# Design review: a nanobody against a bacterial NUDIX domain-containing protein

Target, a bacterial NUDIX domain-containing protein: MIAKPFALSVKVVVRNTEGEILLLRRAASSRNNAGKWDFPGGKMDAGESLDETLRREIAEETGLSVEPIRVLCTTQSESAKNRIAYLFLEASVEAGEFHLSTEHDAHQWIAAGDLASLDLCPQFLAVAESISQSLLQNQP

Starting nanobody, numbered sequentially along the chain: QVQLVESGGGLVQAEGSLRLSCLVSGDVSFNYAVGWYRQAPGKQREFVARIIGGILTFYADSVRGRFTISKDNSKKTLYLQMGSLQPEDTAVYYCRLRSRTIYWGQGTQVTVSS

All structures and binding effects described here are computed predictions, not measurements.

## 1. L56P+R98V

L56P+R98V is predicted to diminish binding sharply relative to the starting design. Originally, binder R98 in CDR3 lies against target E67 and I69, forming a salt bridge with E67 and a hydrogen bond to S92, while binder L56 in CDR2 only grazes a hydrophobic patch. The mutant cannot be placed reliably on the target. Valine cannot make those polar contacts and proline may distort CDR2, so either could be responsible.

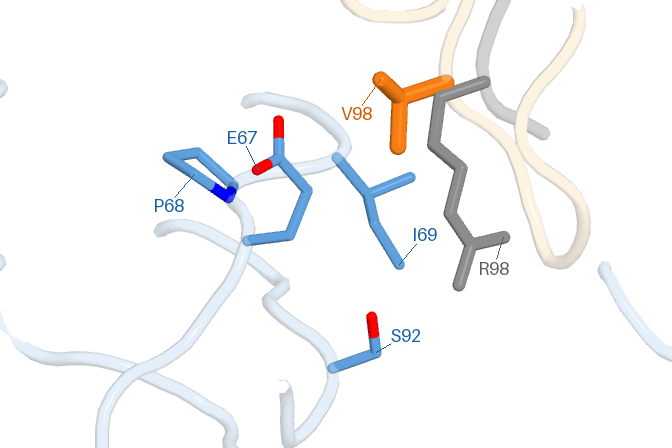
R98V is shown with the old side chain gray, the new one orange and target E67, P68, I69 and S92 blue. Only one of the repeated predictions is pictured each time, with dashes for its possible hydrogen bonds; the discussion ignores those that don't recur across predictions.

## 2. R100T

With R100T, predicted affinity decreases. The CDR3 arginine sits near the like charges of target R15 and R70, whereas threonine just brushes target N138 and P140. Removing repulsion would ordinarily help, so these contacts do not explain the loss.

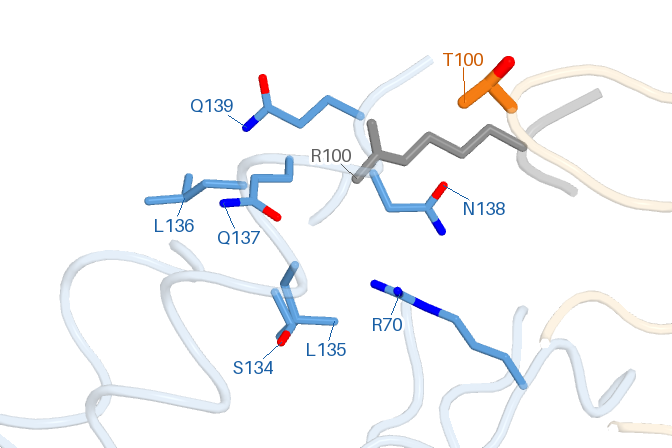
R100T appears beside target R70 and the stretch from S134 to Q139.

## 3. I55F+Y59W

The modelled interaction gets stronger with I55F+Y59W, which becomes the working design. Neither CDR2 position has a persistent target contact beforehand. Binder F55 still has none, but W59 hydrogen-bonds through its backbone to target D51. Tryptophan may help position that backbone, although the two changes are not tested separately.

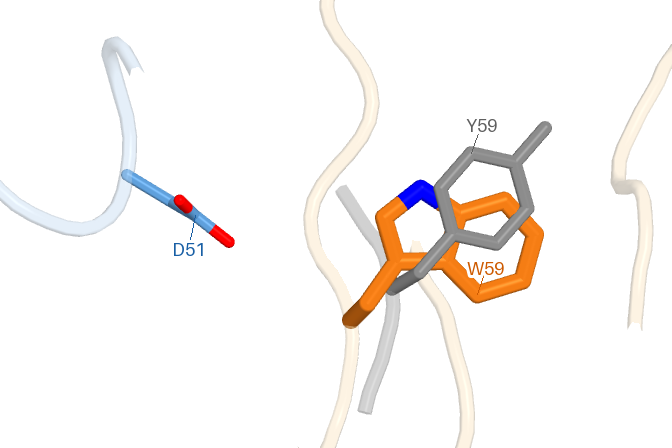
Y59W is shown with target D51.

## 4. R98L+R100Y

The R98L+R100Y mutant is expected to be a much weaker binder than the working design. Binder L98 still rests on target E67 and I69 but loses arginine's salt bridge and hydrogen bond.

In the working design, binder R100 pairs with target E90 and bonds to the backbone of L135 and Q137. Tyrosine instead hydrogen-bonds to target R15, E90 and the N138 backbone, and nestles against I69 and the chain's end. The bond from binder W59 to target D51 also disappears. The new contacts apparently cannot offset the losses.

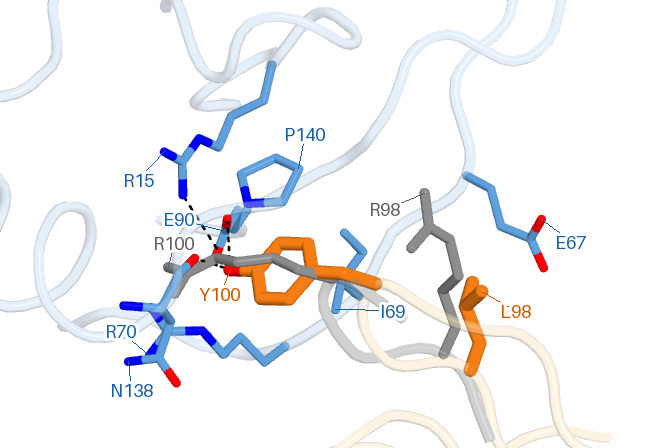
R98L+R100Y is drawn among target R15, E67, I69, R70, E90, N138 and P140.

## 5. R98L

On its own, R98L greatly decreases predicted affinity. No dependable binding arrangement emerges, so this change suffices for a large loss with binder R100 intact. Leucine is hydrophobic like arginine's stem but lacks its charged tip, suggesting that the polar contacts with target E67 and S92 matter.

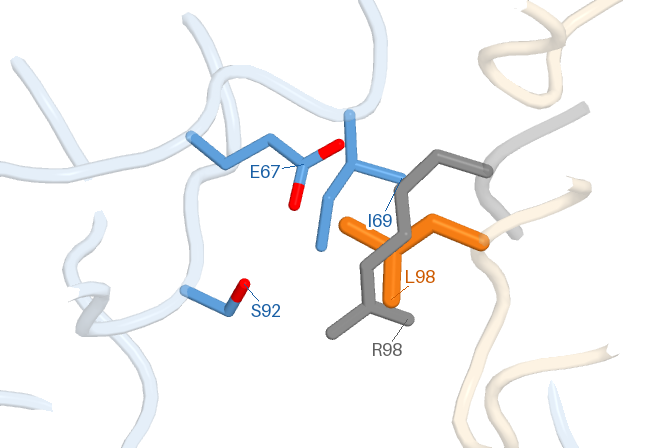
R98L appears with target E67, I69 and S92.

## 6. N31L+Y32F+L56F+F58G

Together, N31L+Y32F+L56F+F58G make the modelled interaction far weaker. In the working design, binder Y32 in CDR1 leans on target I69 and R70, and binder F58 in CDR2 covers target L50, D51 and P68. Binder N31 and L56 make only glancing contact. Removing the F58 ring is a plausible cause, but the mutant's placement is uncertain and no change is isolated.

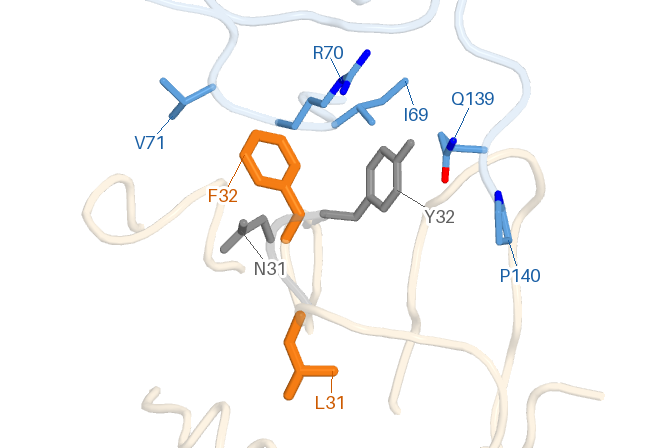
N31L+Y32F is shown near target I69, R70, V71, Q139 and P140, with the mutant overlaid on the earlier design's pose.

## 7. R98Y+R100Y

R98Y+R100Y is predicted to diminish binding severely. It removes the CDR3 arginines that form salt bridges with target E67 and E90, and yields no trustworthy model of the complex. Neutral tyrosines probably cannot replace that charge pairing.

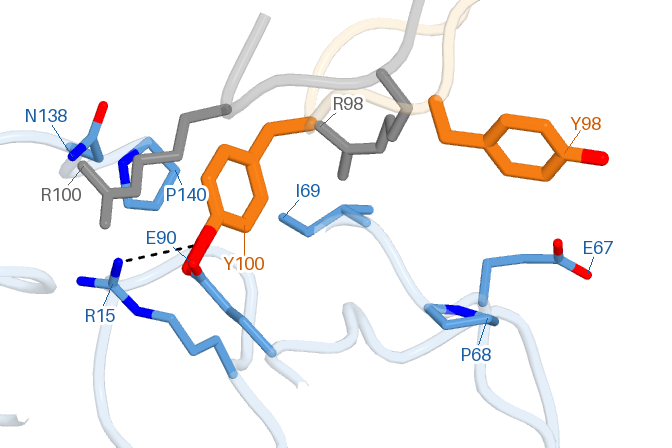
R98Y+R100Y is drawn with target R15, E67, P68, I69, E90, N138 and P140.

## 8. Y32D

Predicted affinity increases with Y32D, and the change is carried forward. Tyrosine lies across target I69 and R70, whereas aspartate keeps only the R70 contact and adds a salt bridge to it. Elsewhere, binder I52, L56 and R64 gain contacts with target I69, L89 and E52, respectively. Binder R100 is no longer close to target R15 and R70, though it loses its bond to L135. Better charge matching may underlie the gain.

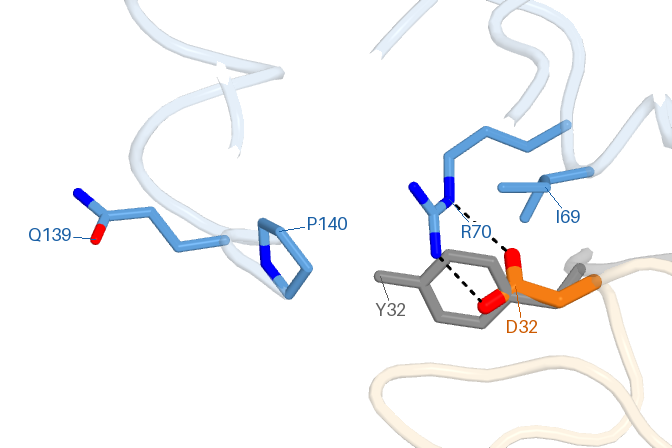
Y32D appears beside target I69, R70, Q139 and P140.

## 9. R96H

The modelled interaction gets much weaker with R96H. Binder R96 in CDR3 forms a salt bridge with target E67, which histidine scarcely reaches. Histidine is shorter and mostly uncharged, so the result suggests that binder R98 alone does not satisfy this acidic site.

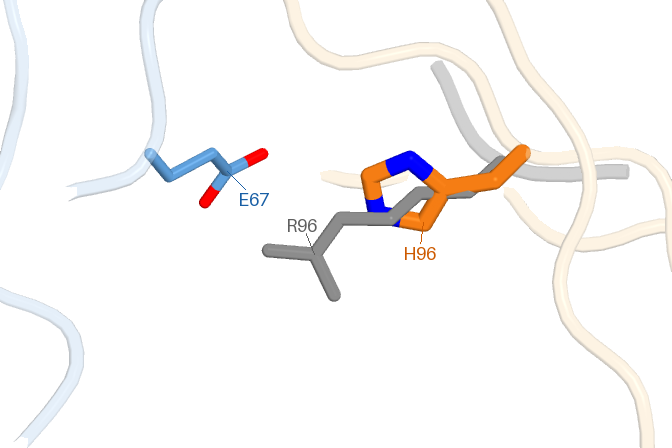
R96H is shown with target E67.

## 10. G53L

G53L is predicted to boost binding and joins the working design. The CDR2 glycine has no lasting target contact, while leucine reaches target V71. Bringing these hydrophobic side chains together probably shields more nonpolar surface from water.

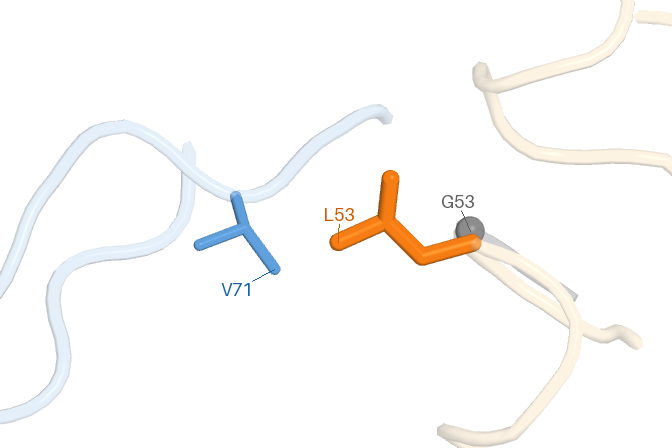
G53L is drawn beside target V71.

## 11. S29D+D32Y+G54T+T101G

The S29D+D32Y+G54T+T101G mutant is expected to be a stronger binder, and all four changes are kept. Restoring binder Y32 trades the salt bridge with target R70 for broader contact across I69, R70 and N138, including a hydrogen bond to N138. Binder R100 also settles against target N138.

Binder positions 29, 54 and 101, one in each CDR, make no consistent target contact before or after. They could act through loop shape or overall charge, so the gain does not show that tyrosine outperforms aspartate.

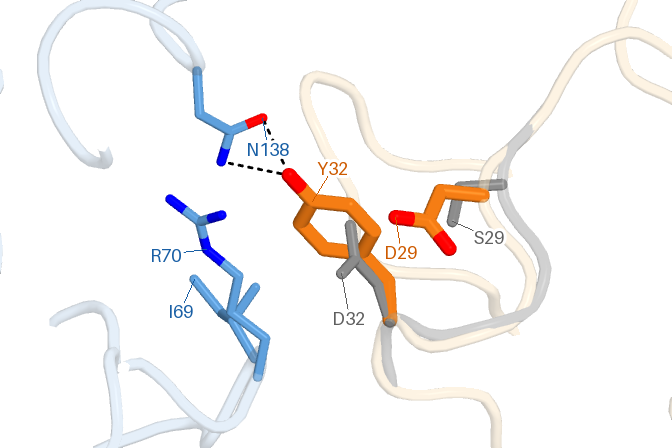
S29D+D32Y appears with target I69, R70 and N138.

## 12. R50Y+F58R

Predicted affinity decreases steeply with R50Y+F58R. In CDR2, binder Y50 retains arginine's contact with target P68 and adds hydrogen bonds to D51 and R55. Binder R58 gains a salt bridge with target D51, but gives up phenylalanine's contacts with L50 and P68 and approaches the positive R55.

Binder W59 and R64 lose their bonds to target D51, and binder D61 loses its salt bridge with target R55. The new side chains appear to displace an existing polar network.

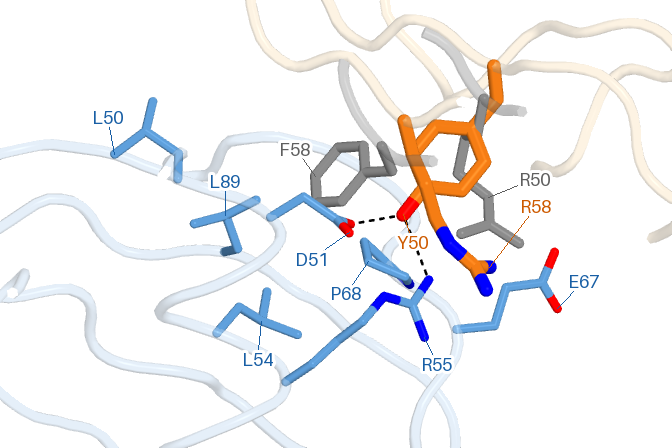
R50Y+F58R is shown among target L50, D51, L54, R55, E67, P68 and L89.

## 13. Y32N

Y32N leaves predicted affinity essentially unchanged, and the working design keeps tyrosine. Asparagine still touches target R70 but not I69 or N138, and binder R100 also loses target N138. Those extra contacts therefore seem dispensable here.

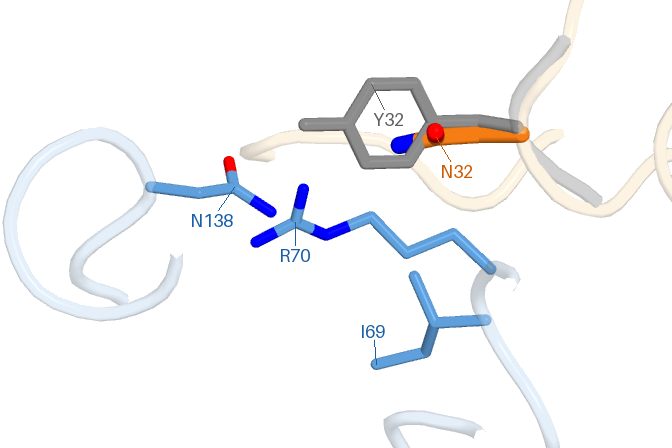
Y32N is drawn with target I69, R70 and N138.

## 14. A33I

A33I makes the modelled interaction far weaker. Binder A33 in CDR1 fits against target I69, and their backbones share a hydrogen bond. The mutant finds no well-defined position on the target, perhaps because bulky, branched isoleucine prevents that close approach.

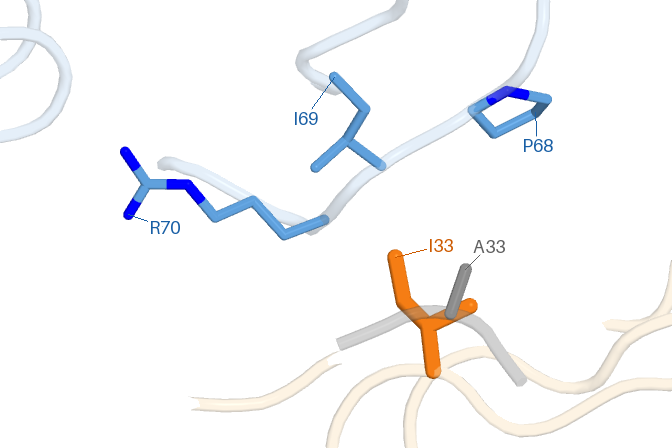
A33I appears beside target P68, I69 and R70.

## 15. R50P+R100T

R50P+R100T is predicted to diminish binding greatly. Beforehand, binder R50 touches target P68 and binder R100 touches target N138; afterward, the arrangement is too uncertain to assign contacts. Proline may disturb the start of CDR2, but R100T is unfavorable alone in mutant 2, so both may contribute.

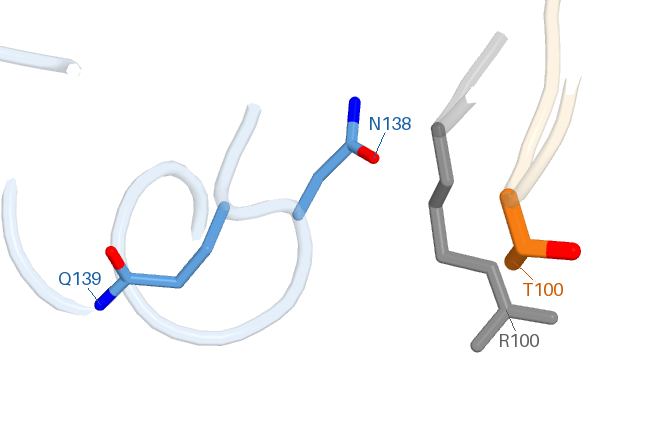
R100T is shown with target N138 and Q139.

## Final design

Mutant 11 is the best design overall and is expected to be a much stronger binder than the start. It carries S29D+G53L+G54T+I55F+Y59W+T101G, with position 32 back at tyrosine, and its interface is predicted with confidence.

Final sequence: QVQLVESGGGLVQAEGSLRLSCLVSGDVDFNYAVGWYRQAPGKQREFVARIILTFLTFWADSVRGRFTISKDNSKKTLYLQMGSLQPEDTAVYYCRLRSRGIYWGQGTQVTVSS

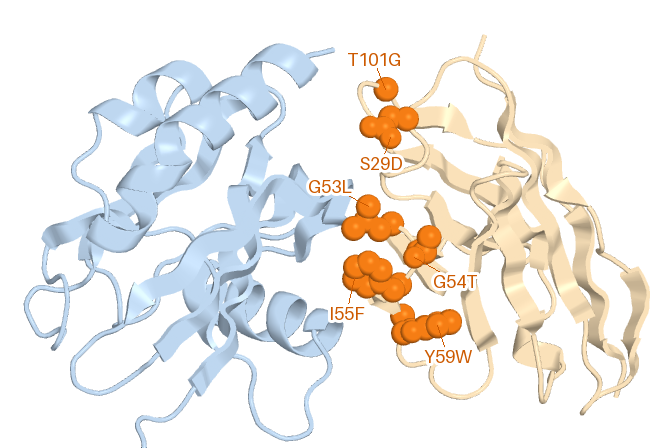
The final complex shows the target in pale blue and the binder in pale orange, with side chains that differ from the start as orange spheres.

## What the target wants from a binder

The predictions favor long, positive side chains at binder positions 96 and 98, both paired with target E67, and a small residue at binder position 33, whose backbone meets target I69. Single changes at each carry large predicted penalties. They also favor hydrophobic leucine at binder position 53 against target V71, and arginine over threonine at binder position 100. Binder position 32, facing target R70, accepts tyrosine, aspartate or asparagine.

On the less direct evidence of combined changes, the predictions favor keeping binder R50 and aromatic F58 against target P68, and preserving the network from binder W59, D61 and R64 to target D51, E52 and R55. They argue against neutralizing the CDR3 arginines, crowding binder position 33, putting proline at binder position 50 or 56, or adding polar contacts at the expense of that network.